Researcher: The site on HicA, a toxin-antitoxin toxin from Halobacteria, mixes acidic side chains, greasy patches and exposed backbone. How can a nanobody suit all three?

Target: MAEPLRVEAGELSAEEILDALLDGRRVLVEAEMMGGTHRVSLRHDGTTFYCDTPTTLHKHTEREEMLACIRKMGYAKPEPE

Starting nanobody, numbered sequentially: QVQLVESGGGLVQAGGSLRLSCAASGFTISNSLAHWYRQAPGKEREWVAAISVSGRYTHYADSVKGRFTISRDNAKNTVYLQMNSLKPEDTAVYYCNVRPLFFFAPSESYWGQGTQVTVSS

Computed backbone of the complex, before any changes:
Amino acid sequence: MAEPLRVEAGELSAEEILDALLDGRRVLVEAEMMGGTHRVSLRHDGTTFYCDTPTTLHKHTEREEMLACIRKMGYAKPEPE
Amino acid sequence: QVQLVESGGGLVQAGGSLRLSCAASGFTISNSLAHWYRQAPGKEREWVAAISVSGRYTHYADSVKGRFTISRDNAKNTVYLQMNSLKPEDTAVYYCNVRPLFFFAPSESYWGQGTQVTVSS
């Protein structure tokens, strides 16, 4: 079982994160913020993408939905417009 | 209400340097991703540089790598772009873009008004 890929928010692009998920790796996204270190776990089970937060589990079935989620949540570095 | 104000642009000779500032108000940038973009006349806006929330990770477009440095000063609520070895091709309006993070909920990014950089040969 592969080790999780640990990244800081803004370190990788949304597509790099998604590629890791599609390769079967969990991605742990962290940020040092006011109030401490925040962390979310991203994964893909072959069918569904998950964003596992301390309070809510978010699910997406489509690649484009997960990319939009990663970008809107601020987990990835920006991409060229 | 969020406001971003860029400053530090101007006219400079090729080979010169400028330091751009992006001062934020209405929120604390210490919990934000920050980026610089630029747009030359008649061209699409292009990404230039990005800095992570902690400031630990920085990223640059190939065209500016080694010449430009993005940084942040959370105490001054400001993001910077140090531009060295400027070329006429760097002539553009430079914009900062900032995304405050809530981390477990989506957020909007905000744009500044832009500051003109003109590099003469």
């Amino acid at each position: 079982m592969a080790e999780p890929l640990r990244v800081e928010a803004g370190e990788l692009s949304a597509e790099e994160i998604l590629d890791a998920l599609l390769d079967g790796r969990r991605v742990l996204v962290e940020a040092e913020m006011m109030g401490g270190t925040h962390r979310v776990s991203l994964r893909h089970d072959g069918t569904t993408f998950y964003c596992d937060t301390p309070t809510t589990l978010h699910k997406h079935t489509e690649r484009e939905e997960m990319l939009a989620c990663i970008r809107k949540m601020g987990y990835a570095k920006p991409e060229p417009e | 209400q969020v406001q971003l104000v860029e400053s530090g642009g101007g006219l400079v000779q090729a080979g010169g340097s400028l330091r751009l500032s992006c001062a934020a108000s209405g929120f604390t940038i210490s919990n934000s991703l920050a980026h610089w973009y630029r747009q030359a006349p008649g061209k699409e806006r292009e990404w230039v540089a990005a800095i992570s929330v902690s400031g630990r990770y920085t990223h640059y477009a190939d065209s500016v790598k080694g010449r430009f440095t993005i940084s942040r000063d959370n105490a001054k609520n400001t993001v910077y772009l140090q531009m060295n070895s400027l070329k006429p091709e760097d002539t553009a309006v430079y914009y900062c873009n900032v995304r405050p993070l809530f981390f477990f909920a989506p957020s909007e990014s905000y744009w500044g008004q832009g500051t003109q950089v003109t590099v003469s040969s």

Modeller: Every structure and binding effect here is a model's prediction, not a laboratory measurement. Mutated residues are the binder's, and the partners they touch are the target's. Each step is compared with the parent sequence, the best so far.

Researcher: Take asparagine in place of Ser52 and valine in place of Tyr57, in CDR2. Ser52 hydrogen-bonds to Glu8; Tyr57 lies against Glu8 and Glu11. Might binding be poorer?

Modeller: No, it is predicted to be similar, so the parent stays. Asparagine keeps the hydrogen bond, while valine reaches only Glu11.

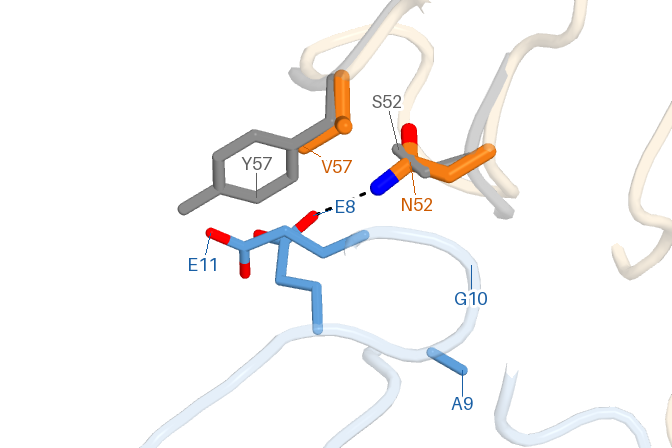
Asn52 and Val57 near target Glu8 and Glu11, with old side chains gray, new ones orange and target residues blue. Throughout, dashed lines are the polar contacts of just the one model drawn; only those that persist from model to model count as bonds in the text.

Researcher: Methionine in place of Asn31, which touches Met33 and hydrogen-bonds to Met34's backbone from CDR1: gain, loss or neutral?

Modeller: A predicted loss, with no reliable placement on the target. Methionine lacks the amide that probably secured this contact.

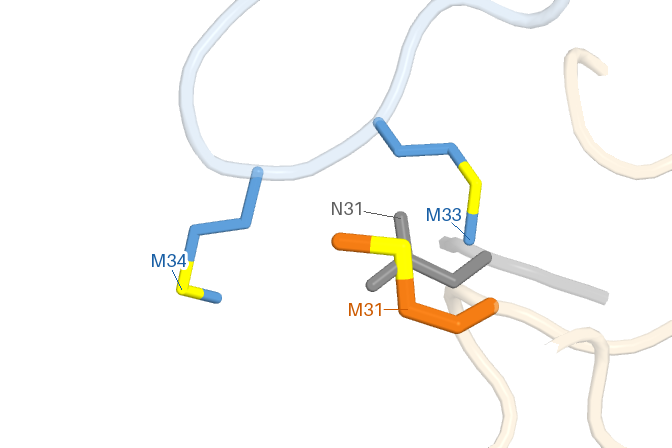
Methionine in place of Asn31, near target Met33 and Met34.

Researcher: In CDR3, take glutamine in place of Arg99 and methionine in place of Phe103. Arg99 bonds to Lys72's backbone; Phe103 fills a pocket including Val29, Ala31, His38, Val40 and Tyr75. Up, down or flat?

Modeller: Up in the prediction, and both carry forward. Gln99 bonds to the backbones of Arg71 and Lys72; Met103 keeps the pocket contacts except Val40. Removing positive charge near those basic residues may help, but neither mutation is isolated.

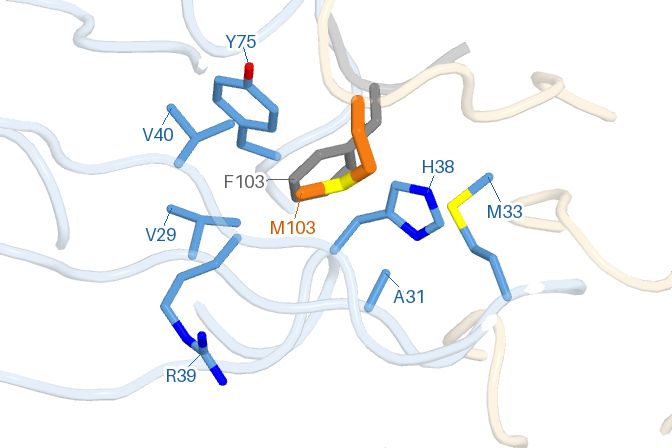
Methionine in place of Phe103, among target Val29, Ala31, His38 and Tyr75.

Researcher: Would arginine in place of Leu101, which rests on Gly74, and serine in place of pocket-filling Met103 weaken binding?

Modeller: Yes, much poorer binding is expected, and the pose becomes uncertain. Stripping two hydrophobic contacts together is the likely cause.

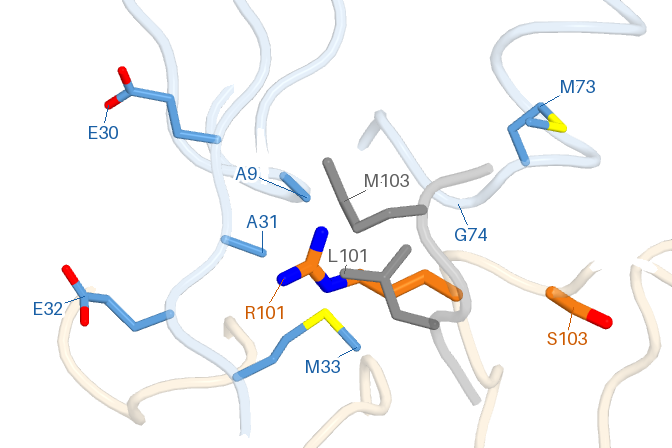
Arg101 and Ser103, laid onto the parent's pose near target Ala31, Met33 and Gly74.

Researcher: How would you label phenylalanine in place of Leu33, another residue touching Gly74?

Modeller: A computed loss. The ring adds Ala9 and Gly10, but binder Ser52, His59 and Gln99 each lose a hydrogen bond, suggesting that its bulk displaces them.

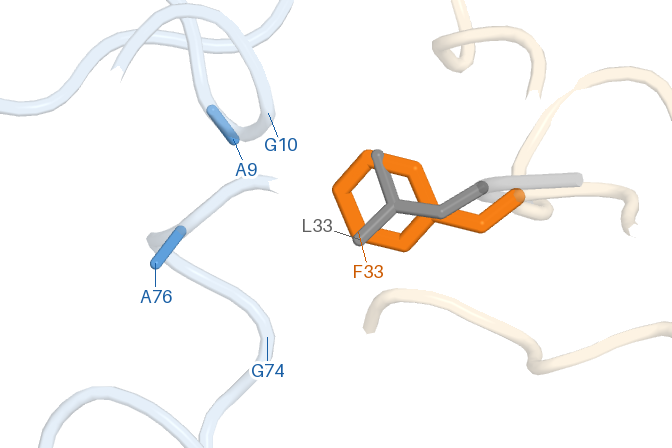
Phenylalanine in place of Leu33, near target Ala9, Gly10 and Gly74.

Researcher: Which way does binding go with valine in place of Gln99, the backbone-bonding residue, and serine in place of Ala105, which grazes Met73?

Modeller: Far down, by prediction. Ser105 still only grazes Met73, and Val99 has no lasting contact. Losing glutamine's hydrogen bonds may matter, though the mutations are not separated.

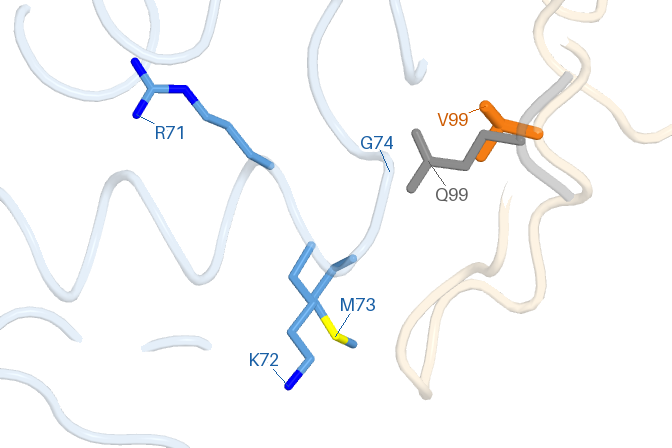
Valine in place of Gln99, near target Arg71 and Lys72.

Researcher: Val53 skims Glu8 and Glu32, and Leu101 covers Gly74. Might isoleucine in place of Val53 and threonine in place of Leu101 bind more poorly?

Modeller: Yes, that is expected. Ile53's backbone bonds to Glu8 and Thr101 to Met73's backbone, but these perhaps cannot repay the lost leucine packing.

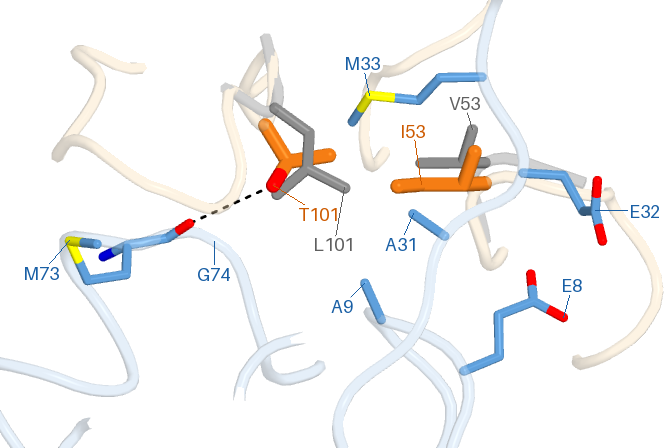
Ile53 and Thr101 near target Glu8, Met73 and Gly74.

Researcher: Now glycine in place of Phe104 and lysine in place of Pro106. Phe104 contacts His38, Val40, Thr53 and Pro54; Pro106 contacts Lys72 and Met73. Gain, loss or neutral?

Modeller: A large predicted loss, without a dependable pose. The pair removes an aromatic surface and probably loosens the loop.

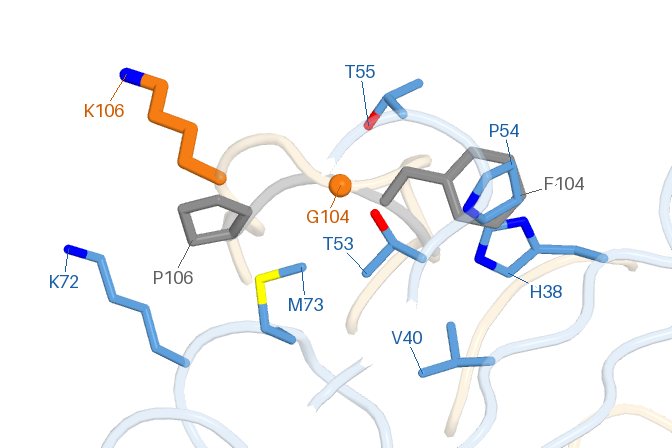
Gly104 and Lys106 with target His38, Pro54, Lys72 and Met73.

Researcher: Pro100 makes no persistent target contact. Is valine in place of Pro100 up, down or flat?

Modeller: Up, the model says, and it joins the parent sequence. Valine makes no persistent contact either. Binder Ser107 gains a bond to Lys72's backbone as Gln99 loses one, so the loop may settle differently.

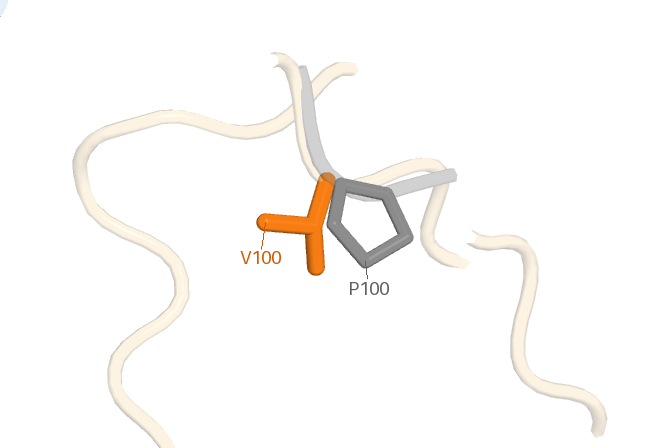
Valine in place of Pro100, with no target residue close enough to draw.

Researcher: Could tyrosine in place of Arg56, which forms a salt bridge with Glu8, weaken binding?

Modeller: Yes, far poorer binding is expected. Tyrosine scarcely reaches Glu8, and the missing charge pair is the likely reason.

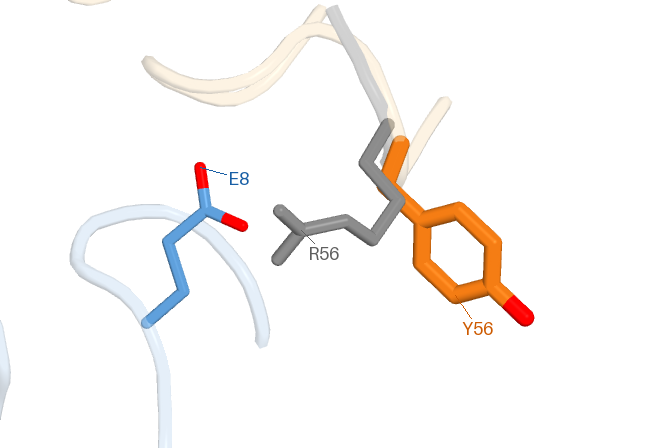
Tyrosine in place of Arg56, beside target Glu8.

Researcher: What label fits isoleucine in place of Asn31, currently against Met33?

Modeller: A modelled loss. Isoleucine still touches Met33, so the contacts don't explain it, though both hydrophobic replacements hint at a preference for polarity.

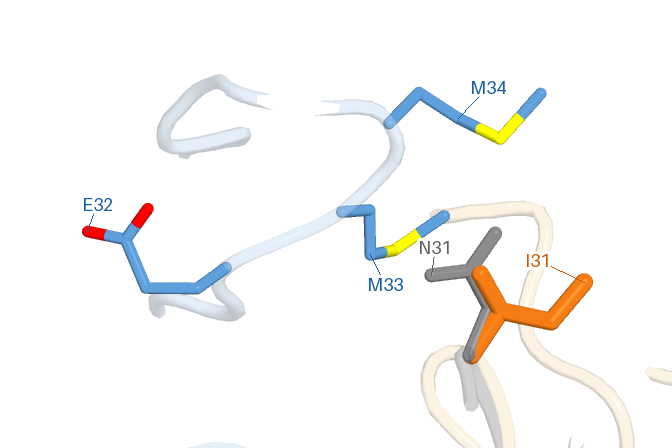
Isoleucine in place of Asn31, near target Met33 and Met34.

Researcher: Consider glutamine in place of His59 and histidine in place of Gln99. His59 bonds to the Gly10 and Glu11 backbones and touches Lys77; Gln99 bonds to Arg71's backbone. Which direction?

Modeller: Sharply down in the prediction, with no trustworthy pose. Backbone bonds need precise geometry, which either swap could spoil.

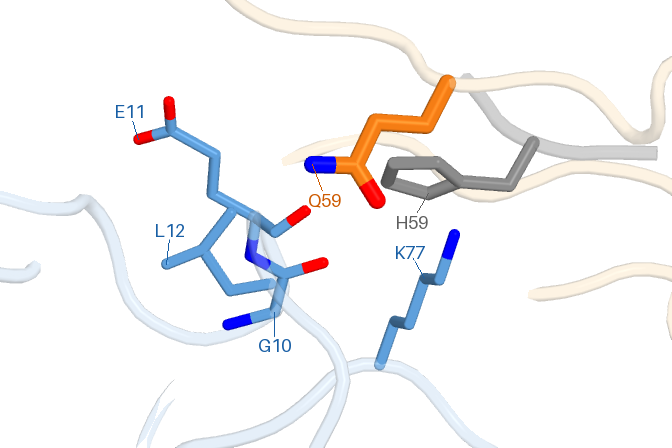
Glutamine in place of His59, near target Gly10, Glu11 and Lys77.

Researcher: Might glutamate in place of Ala105, at the fringe of Met73, bind more poorly?

Modeller: No, predicted binding is similar, and alanine stays. Glutamate also just brushes Met73, so the position seems peripheral.

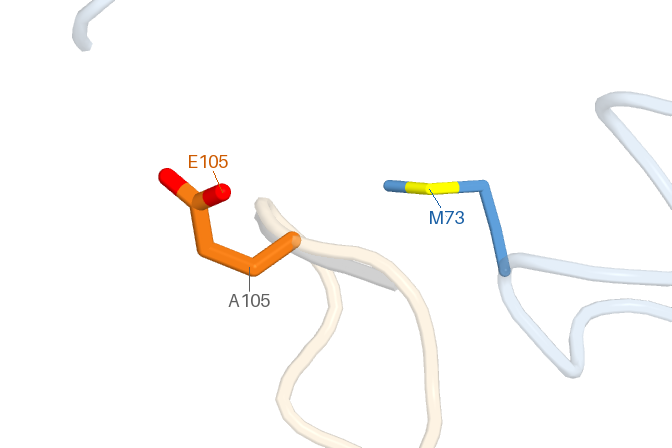
Glutamate in place of Ala105, beside target Met73.

Researcher: Ser54 bonds to Glu8 through both backbone and side chain. Is tyrosine in place of Ser54 a gain, loss or neutral?

Modeller: A predicted loss. Tyrosine spreads across Glu30, Ala31 and Glu32 and bonds to Glu32's backbone, but drops the side-chain bond to Glu8, which apparently matters more.

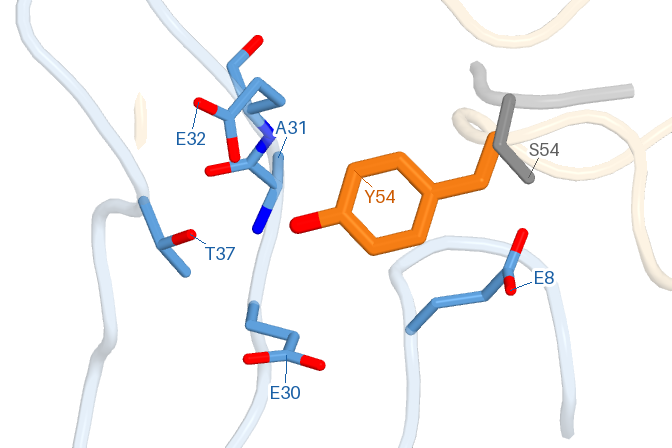
Tyrosine in place of Ser54, near target Glu8, Glu30 and Glu32.

Researcher: Take arginine in place of Tyr57, against Glu8 and Glu11, and glutamate in place of Pro106, against Lys72 and Met73. Up, down or flat?

Modeller: Steeply down, as computed. Only the Glu8 and Lys72 contacts remain, neither a salt bridge, and binder Trp47 loses Pro78 and Pro80. The nanobody seems to shift, and either mutation could be responsible.

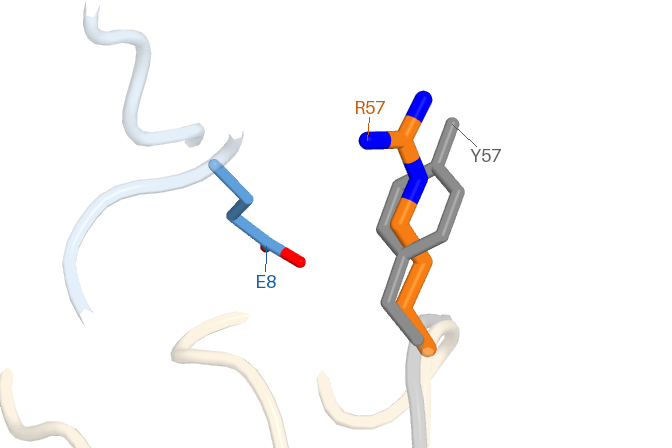
Arginine in place of Tyr57 near target Glu8, with the old binder laid onto the new pose.

Researcher: Would threonine in place of Ser52, a hydrogen-bond partner of Glu8, bind more poorly?

Modeller: No, better binding is predicted, and it enters the parent sequence. Threonine keeps the bond and adds packing against Glu8 and Gly10, plausibly through its extra methyl.

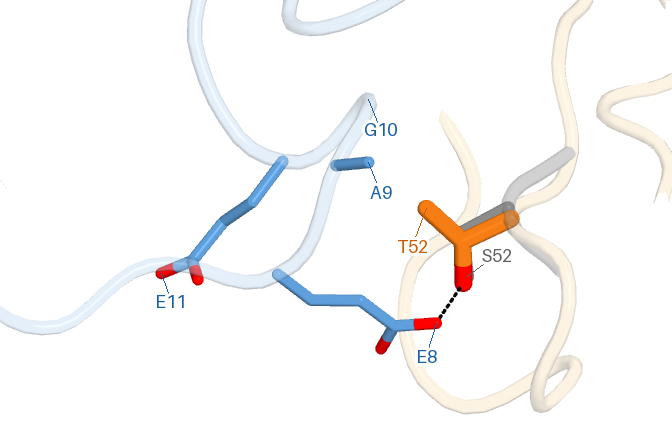
Threonine in place of Ser52, near target Glu8 and Gly10.

Researcher: How would you label asparagine in place of Leu101, over Gly74?

Modeller: A large predicted loss. Asparagine holds no stable contact, and binder Gln99 loses its bond to Arg71. This spot probably needs a nonpolar cover.

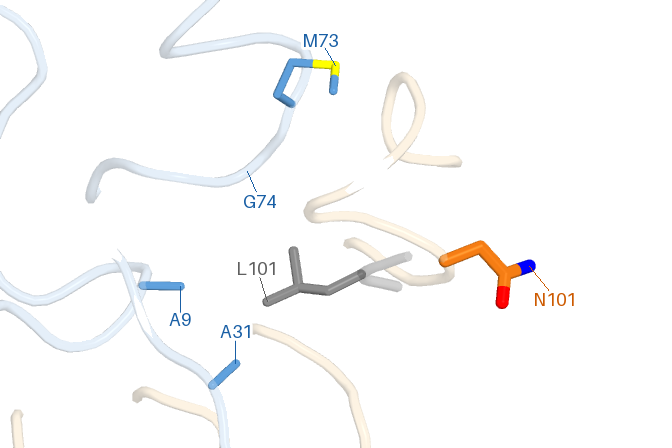
Asparagine in place of Leu101, near target Met73 and Gly74.

Researcher: And which way for phenylalanine in place of Leu101, at that same Gly74 contact?

Modeller: Far down in the model. The ring also reaches Ala9, Ala31, Met33, Met73 and Tyr75, but binder Asn31 loses its bond to Met34 and Met103 loses Val29. It likely crowds its neighbours, so size matters too.

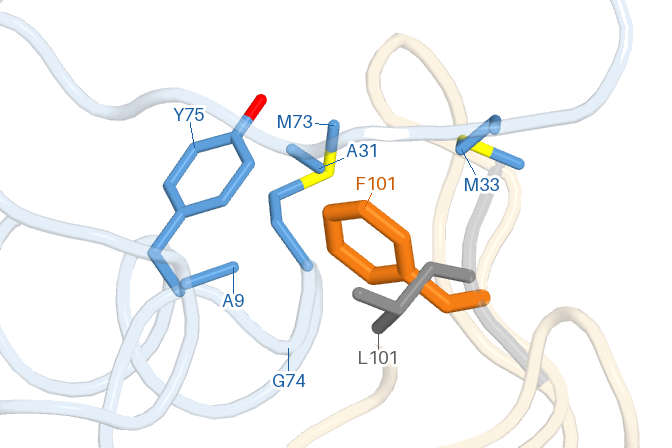
Phenylalanine in place of Leu101, among target Ala31, Met33, Gly74 and Tyr75.

Researcher: Which design is best overall, and what does this target want?

Modeller: The one carrying Thr52, Gln99, Val100 and Met103, predicted to bind far better than the start, with a confidently modelled interface.

Final sequence: QVQLVESGGGLVQAGGSLRLSCAASGFTISNSLAHWYRQAPGKEREWVAAITVSGRYTHYADSVKGRFTISRDNAKNTVYLQMNSLKPEDTAVYYCNVQVLFMFAPSESYWGQGTQVTVSS

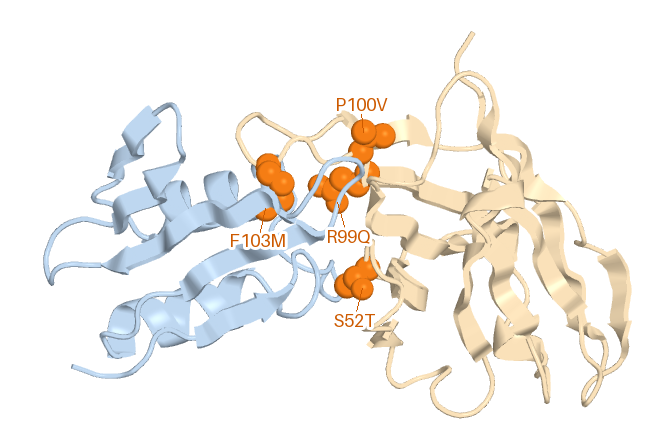
The final complex, with the target pale blue, the binder pale orange and changed side chains as orange spheres.

Modeller: The predictions favor surrounding target Glu8 with small hydroxyls at binder positions 52 and 54 and arginine at 56. They favor leucines at 33 and 101 over target Gly74, and valine over proline at 100. Binder Met103 and Phe104 supply hydrophobic packing around target His38, while Asn31, His59 and Gln99 offer polar groups to exposed backbone. Proline seems worth keeping at 106, though the evidence for 59, 99, 103, 104 and 106 comes only from paired mutations.

They disfavor hydrophobic replacements at 31, polar ones at 101, losing the charge at 56, and aromatic rings at 33, 54 or 101, where added contacts come at the expense of existing hydrogen bonds.